Substitutions in a nanobody against a globin domain-containing protein

Target sequence: MNDYTIQLVKESFDLVEPMAPQAAALFHEHLSQMHPTLQSLLEGHADVQGEKLLQAVGETIRQLWEPGTLEPVVHGLGQRHAGLFGLRDEDYDAVGGALLKTLEQGLGPAFDDETRAAWVDVYAAMTGALKQVAADHAAR

Starting nanobody (VHH) sequence: QVQLVESGGGLVQAGGSLRLSCAASGSTISDHSVGWYRQAPGKQRELVAAIMRNGKIVYADSVKGRFTLSRDNAKNTVYLQMNSLKPEDTAVYYCNVRGGGTYWGQGTQVTVSS

Co-folded model of the target and the binder:
């Protein structure tokens, strides 16, 4: 993950933000279709509802200036959204799939192959850091 | 404080042309990504065209080949040239600039009659 990858994600997310209510609705729809059990689980965790997950991604993107800041940013995210610590690998995969489909529908041609690859890279780094923070939190 | 003023809308017959302008003050428009969005009555807002900070320009499929986005840095203004207009292009058009916050203009109405 490099500075160019981070810039692609920040700029594309900036283009989505003016459509945030529609994006949140699309994200919720995709997540419930792809993983109905996860949607039921998230409804039991107030901190990890679909809109809050999209908001948490946005918070991370706004604070991400360079690759080295990812872990501190994710640590703060976990503290504000404690329910994220309870997600399994398949849960993160479903959230990532729903996110990518939402961006694809909202951005259309602006979500080209290069921008999609950038989101895949940043999301993988985020979930990797979240899993590490969750492991550290559980250890004490 | 960033301010945006959209202009150039109006009533035009199908096949006609309009040029929309988004003039910004309080921020340098070339330092940000700028998007044109539209919303027809009862429809969701959609991205029409955007220029990225690196100069890349993208268009929605529905307007590709008919609309042209350009930027005049000296006037701190982004333009949307709309050619071969269709009734389905009827909407309120908004520009949006990200520069330390999200800023919107009030919108400009485009009405395309058949």
């Amino acid at each position: 993950m490099n500075d160019y990858t981070i810039q692609l994600v920040k700029e594309s997310f900036d283009l989505v933000e003016p459509m945030a209510p529609q994006a949140a609705a699309l994200f919720h729809e995709h997540l419930s279709q792809m993983h109905p059990t996860l949607q039921s689980l998230l409804e039991g965790h107030a901190d990890v509802q679909g809109e809050k997950l999209l908001q948490a991604v946005g918070e991370t993107i706004r604070q991400l200036w360079e690759p080295g800041t990812l872990e501190p940013v994710v640590h703060g995210l976990g503290q504000r959204h404690a329910g994220l610590f309870g997600l399994r690998d398949e849960d993160y995969d479903a959230v990532g799939g729903a996110l990518l489909k939402t961006l694809e529908q909202g951005l259309g041609p602006a979500f080209d192959d290069e921008t999609r690859a950038a989101w895949v890279d940043v999301y993988a780094a985020m979930t990797g850091a979240l899993k590490q923070v969750a492991a550290d939190h559980a250890a004490r | 404080q960033v301010q945006l003023v959209e202009s150039g809308g109006g009533l035009v017959q199908a096949g006609g042309s309009l040029r929309l302008s988004c003039a910004a003050s309080g921020s340098t428009i070339s330092d940000h990504s700028v998007g044109w969005y539209r919303q027809a009555p009862g429809k969701q807002r959609e991205l029409v065209a955007a220029i990225m900070r690196n100069g890349k320009i993208v268009y929605a499929d529905s307007v590709k080949g008919r609309f042209t986005l350009s930027r005049d840095n000296a006037k701190n203004t982004v333009y949307l040239q709309m050619n071969s207009l269709k009734p389905e292009d009827t909407a309120v058009y908004y520009c949006n600039v990200r520069g330390g916050g999200t800023y919107w203009g009030q919108g400009t109405q485009v009405t395309v009659s058949s």

The site was mostly helical, with an acidic stretch (target Glu11, Asp14 and Glu17), a nonpolar patch (Leu15, Pro18 and Met19) and a loop carrying Ala110 and Asp112. The nanobody's CDR2 and CDR3 met the acidic residues, while its framework residues Tyr37 and Trp104 lay on the patch.

Every structure and every statement about binding here came from computational prediction, not measurement. Residues are numbered sequentially along each chain, not by an antibody scheme. All substitutions were in the nanobody, and each variant was compared with the parent sequence, the best design up to that point.

1. V58L/R98L weakened predicted binding. In the parent sequence, CDR2 Val58 had rested against target Ala110, and CDR3 Arg98 had formed salt bridges with target Asp14 and Glu17. Leucine added bulk at the first position and removed the charge at the second. The variant could not be placed reliably on the target, and neither substitution could be singled out.

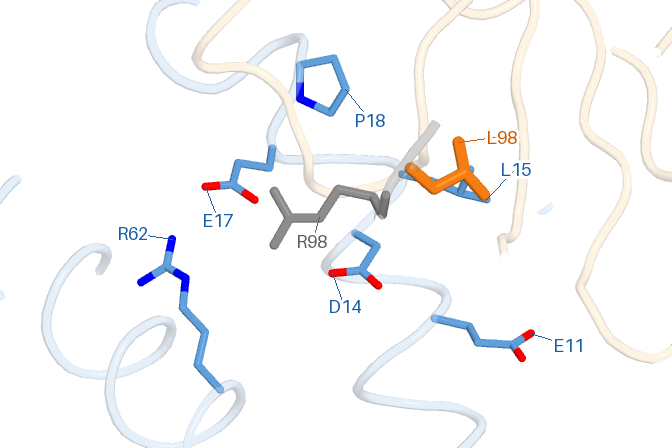
R98L near target Asp14 and Glu17, with the variant overlaid on the parent's pose and the old side chain gray, the new one orange and target residues blue. In every panel, a dashed line is a polar contact in that particular model; the text follows the consensus of the predictions, so the two can differ.

2. With M52L/K56E, both in CDR2, predicted binding was much weaker, and no dependable pose emerged. Met52 had lain against target Glu11 and Leu15, and Lys56 had paired with target Asp112. Glutamate at 56 would replace that attraction with repulsion, a plausible cost, although the branched leucine may also have fitted poorly.

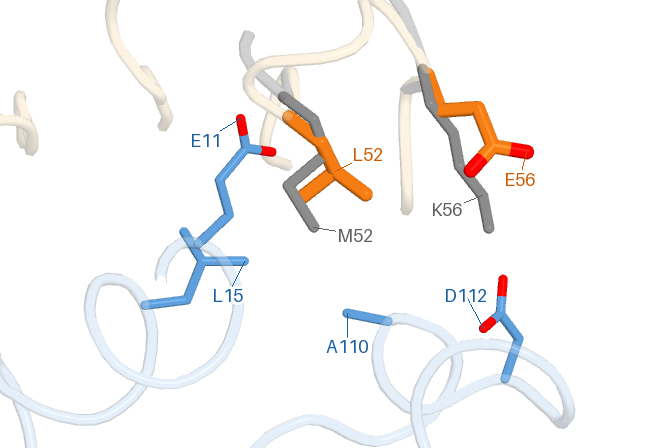
M52L/K56E overlaid on the parent's pose, near target Glu11, Leu15 and Asp112.

3. I51G/M52R, also in CDR2, gave stronger predicted binding and became the parent sequence. Where methionine had offered only packing, Arg52 lay along target Glu11, formed a salt bridge with it, and hydrogen-bonded to target Thr115 and the Ala110 backbone. Arginine's long stem and several donor groups suit such a polar spot, which probably explained the gain. Gly51 only grazed Glu11, but may have helped by letting the backbone adjust.

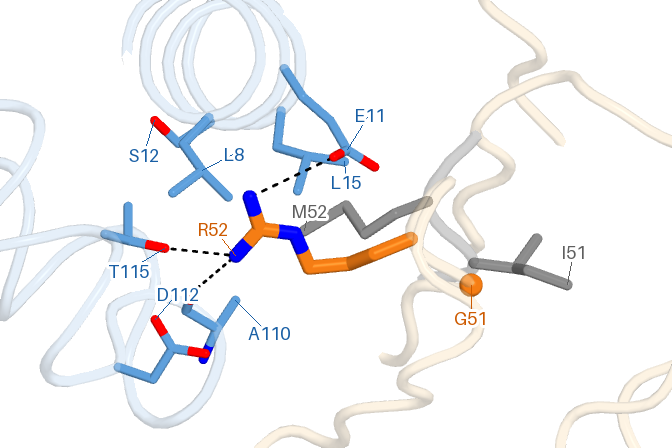
I51G/M52R with target Glu11, Ala110 and Thr115.

4. Predicted binding became much weaker with S33I/R52S, which yielded no reliable pose. CDR1 Ser33 had hydrogen-bonded to target Glu11, something an isoleucine side chain cannot do. Serine at 52 was uncharged and presumably too short to span Glu11 and Thr115 of the target as arginine had.

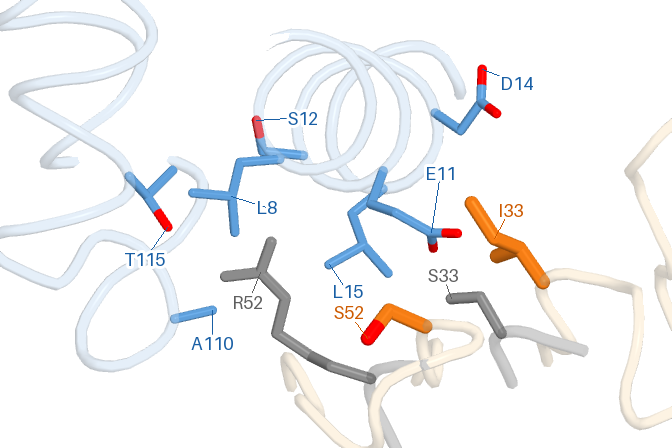
S33I/R52S near target Glu11, Leu15 and Thr115.

5. R52S/R98Y also made predicted binding much weaker. The two arginines had supplied salt bridges to target Glu11, Asp14 and Glu17, and neither replacement carried a charge. With the pose uncertain, new contacts could not be assigned, but the recurrence of Ser52 cast suspicion on that position.

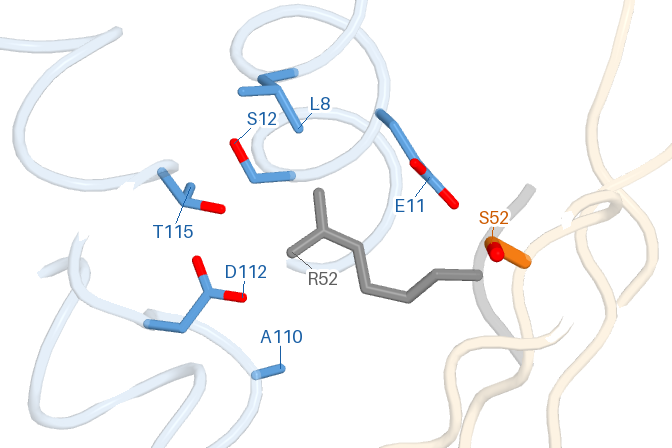
R52S overlaid on the parent's pose, near target Glu11, Ala110 and Thr115.

6. S33T/K56R strengthened predicted binding, and both substitutions were carried forward. Thr33 kept the hydrogen bond to target Glu11 and, with its extra methyl group, also packed against target Leu15. Arg56 preserved the salt bridge to target Asp112. In the framework, Arg45 gained contacts with target Pro18 and Met19, and Leu47 with target Leu107, suggesting a snugger fit overall.

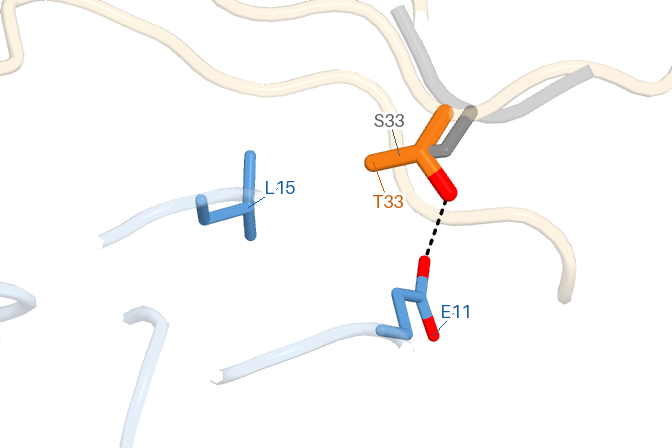
S33T beside target Glu11 and Leu15.

7. For S30R/D31I, in CDR1, predicted binding was stronger, making this variant the parent sequence. Neither position held a steady contact with the target before or after, although nanobody Arg53 shifted its packing from target Glu11 to Gln7. The contacts did not explain the gain. A more positive net charge near an acidic surface was one possibility.

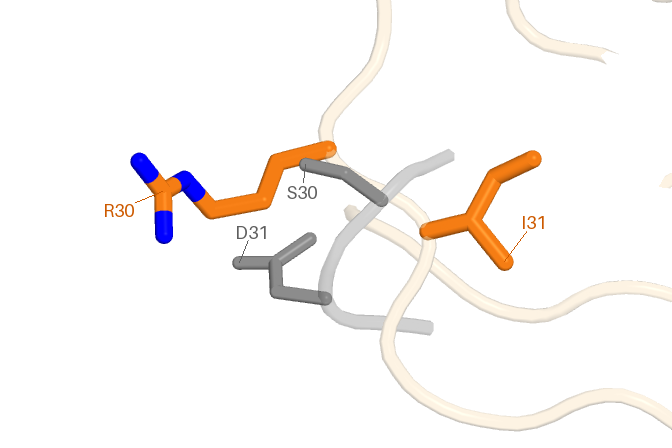
S30R/D31I, with the earlier nanobody overlaid on the new pose and no target residue close enough to draw.

8. R52Y/Y59F, in CDR2, left predicted binding much weaker. Tyr52 packed against target Glu11 and Leu15 and still hydrogen-bonded to the Ala110 backbone, but the salt bridge and the bond to target Thr115 were gone. Nanobody Thr33 also lost hold of Glu11. Position 59 merely brushed target Pro109 with either ring, so the likelier cause was that aromatic bulk could not replace arginine's charge and bonding.

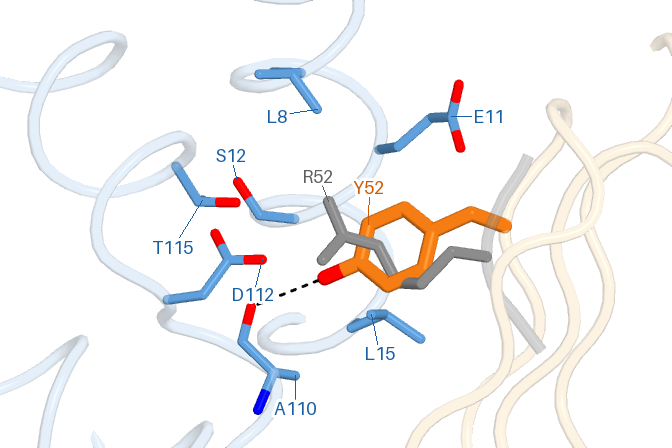
R52Y among target Glu11, Leu15, Ala110 and Thr115.

9. Much weaker predicted binding followed T33V/R52S, with no trustworthy pose. Valine has threonine's shape but lacks the hydroxyl that had bonded to target Glu11. Because Ser52 removed the salt bridge to that same glutamate, the result said little about valine itself.

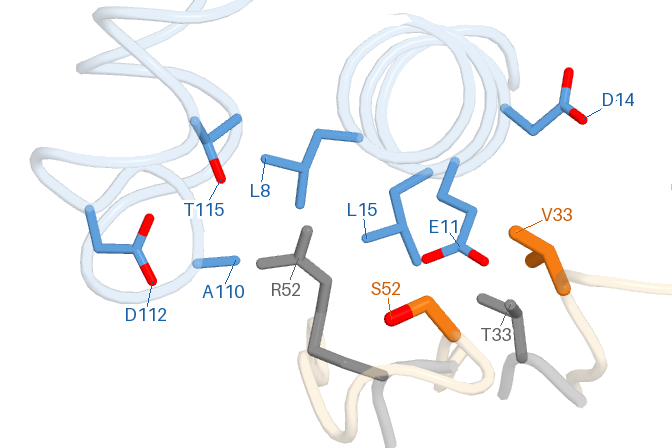
T33V/R52S near target Glu11, Leu15 and Thr115.

10. R53K/V58S, in CDR2, left predicted binding about the same, and the parent sequence was kept. Arg53 had hydrogen-bonded to target Gln7 and, through its own backbone, to Glu11, whereas Lys53 scarcely reached either. Ser58 sat against target Pro109 and Ala110 as valine had. Nanobody Thr33 lost its Glu11 contacts, perhaps offset by a new hydrogen bond from Arg52 to the target Leu8 backbone and a salt bridge from Arg56 to target Glu114.

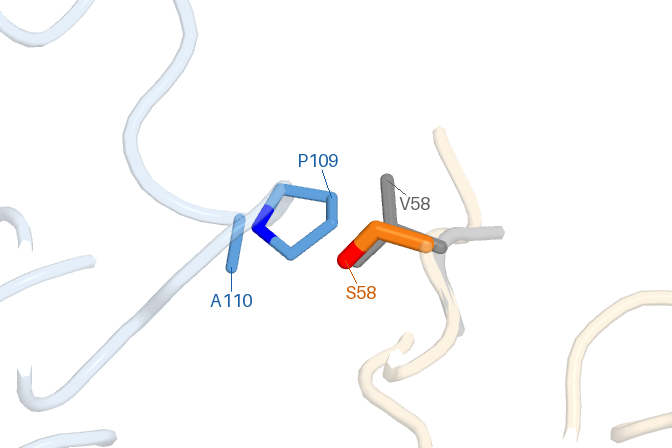
V58S against target Pro109 and Ala110.

11. Predicted binding was weaker for T33P/R53L. Pro33 made no lasting contact, giving up threonine's hold on target Glu11 and Leu15. Leu53 packed against target Gln7, Leu8 and Glu11 and kept its backbone hydrogen bond, but could not bond to Gln7 as arginine had. The lost charge at 53 or proline's constraint on CDR1 could have contributed.

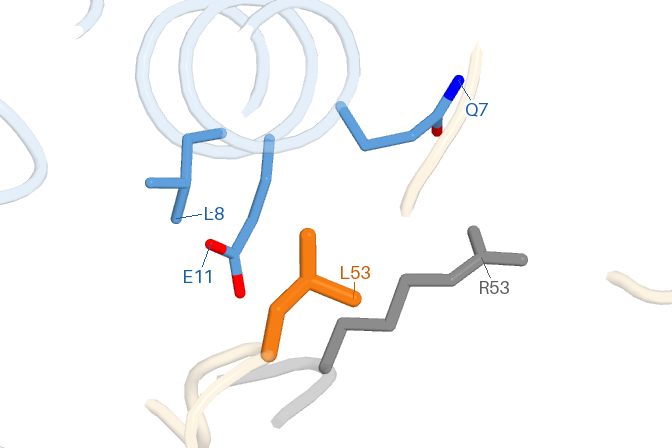
R53L beside target Gln7, Leu8 and Glu11.

12. G35M/R53L produced much weaker predicted binding. In CDR1, Met35 packed against target Leu15, which glycine had hardly reached, and Leu53 lay against target Tyr4, Gln7 and Glu11. However, nanobody Thr33 lost Leu15, Leu47 lost target Met19, and Arg45 lost its hydrogen bond to the target Pro18 backbone. Methionine may have crowded its neighbors, adding to any cost of Leu53.

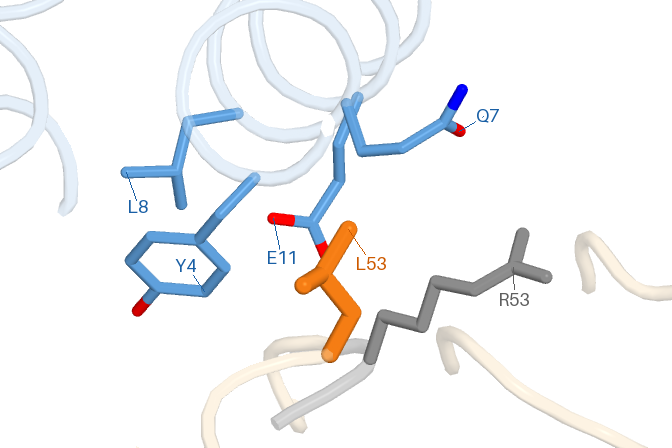
R53L with target Tyr4, Gln7 and Glu11.

13. V58T/R98Y made little difference to predicted binding and was not carried forward. Thr58 kept valine's packing against target Pro109 and Ala110. Tyr98 still lay against target Asp14, but without the backbone hydrogen bond or the salt bridges to Asp14 and Glu17. Those bridges therefore seemed dispensable here, which pointed to Ser52 as the main liability in variant 5.

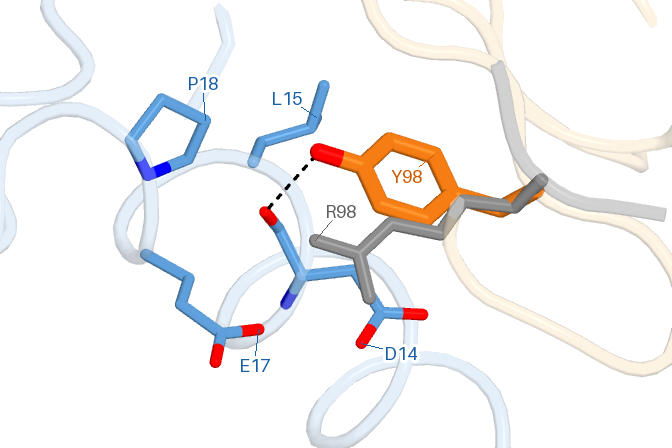
R98Y near target Asp14 and Glu17.

14. With G51I/R98P, predicted binding was weaker. The restored Ile51 made no steady contact, and Pro98 kept only the packing against target Asp14. Since tyrosine had shed the same polar contacts without evident cost, backbone effects were a likelier explanation, from proline stiffening CDR3 or from losing glycine's flexibility in CDR2.

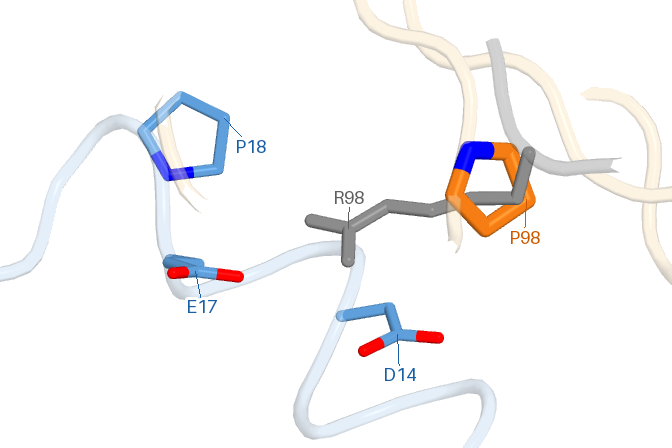
R98P near target Asp14, Glu17 and Pro18.

15. G51I/R52S led to much weaker predicted binding and an unresolved pose. Gly51 had contributed almost no direct contact, while Arg52 had linked target Glu11, Ala110 and Thr115. The drop exceeded that of variant 14, which shared Ile51, again implicating the loss of arginine.

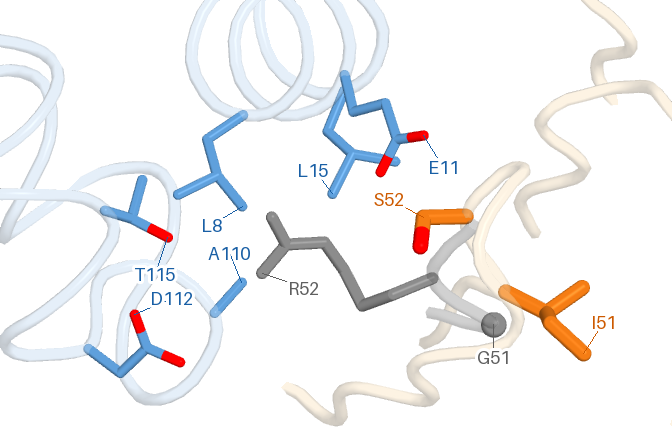
G51I/R52S near target Glu11, Ala110 and Thr115.

16. Predicted binding was much weaker with R52Y/N54R. Tyr52 again packed well but lacked the salt bridge to target Glu11 and the hydrogen bond to Thr115. In CDR2, Arg54 lay against target Tyr4, which asparagine had only skimmed, and Arg56 gained a bond to Thr115. An arginine two positions away apparently could not stand in for Arg52.

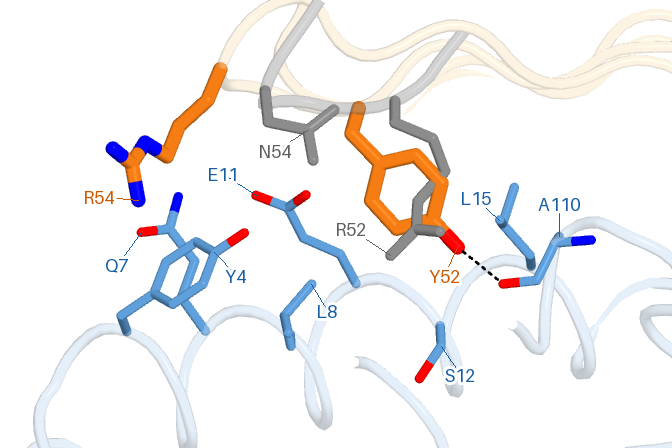
R52Y/N54R with target Tyr4, Glu11, Leu15 and Ala110.

17. V34T/R52S resulted in much weaker predicted binding, with no reliable placement on the target. CDR1 Val34 had made only glancing contact with target Leu15, and threonine added polarity at similar size. The loss of the Arg52 network was the more probable cause, as every Ser52 variant had fared similarly.

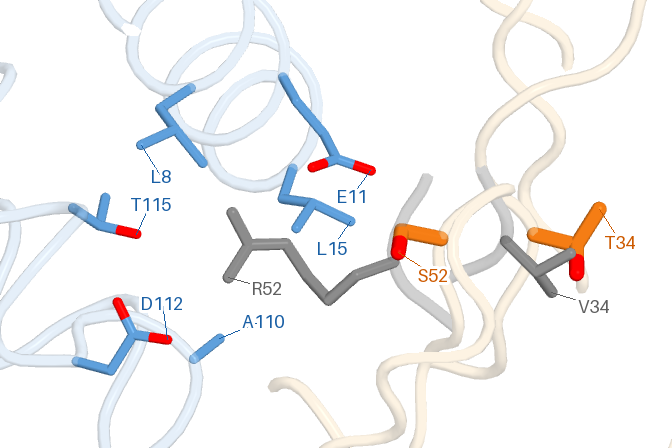
V34T/R52S overlaid on the parent's pose, near target Glu11, Leu15 and Thr115.

The best design overall was variant 7, carrying S30R/D31I/S33T/I51G/M52R/K56R. Its predicted binding was much stronger than that of the starting nanobody, and its interface was modelled with confidence.

Final sequence: QVQLVESGGGLVQAGGSLRLSCAASGSTIRIHTVGWYRQAPGKQRELVAAGRRNGRIVYADSVKGRFTLSRDNAKNTVYLQMNSLKPEDTAVYYCNVRGGGTYWGQGTQVTVSS

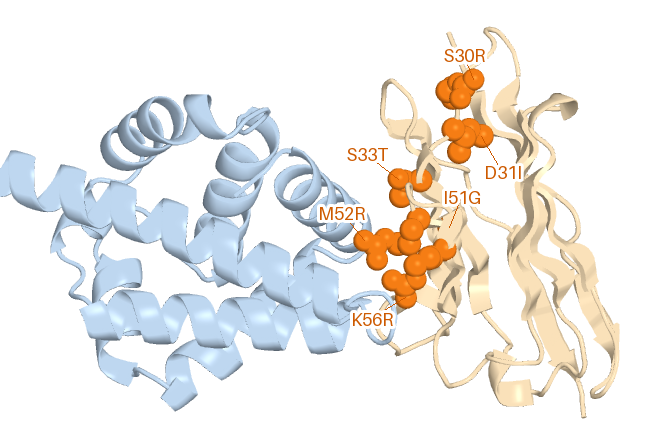
The final complex, with the target pale blue, the nanobody pale orange and side chains that differ from the start as orange spheres.

For this target, the predictions most clearly favored arginine at nanobody position 52, joining target Glu11 to Ala110 and Thr115. Around it they favored threonine at 33 against target Glu11 and Leu15, a positive charge at 56 for target Asp112, and a basic residue at 53 near target Gln7. Framework Tyr37, Arg45, Leu47 and Trp104 covered the nonpolar patch, though they were never varied. Position 58 accepted valine, serine or threonine, and 98 accepted arginine or tyrosine. Arg30, Ile31 and Gly51 accompanied gains without a clear direct role.

The predictions argued most strongly against serine or tyrosine at 52. With less certainty, since substitutions always came in pairs, they also disfavored an acid at 56, bulk at 35, leucine at 53 and proline at 33 or 98.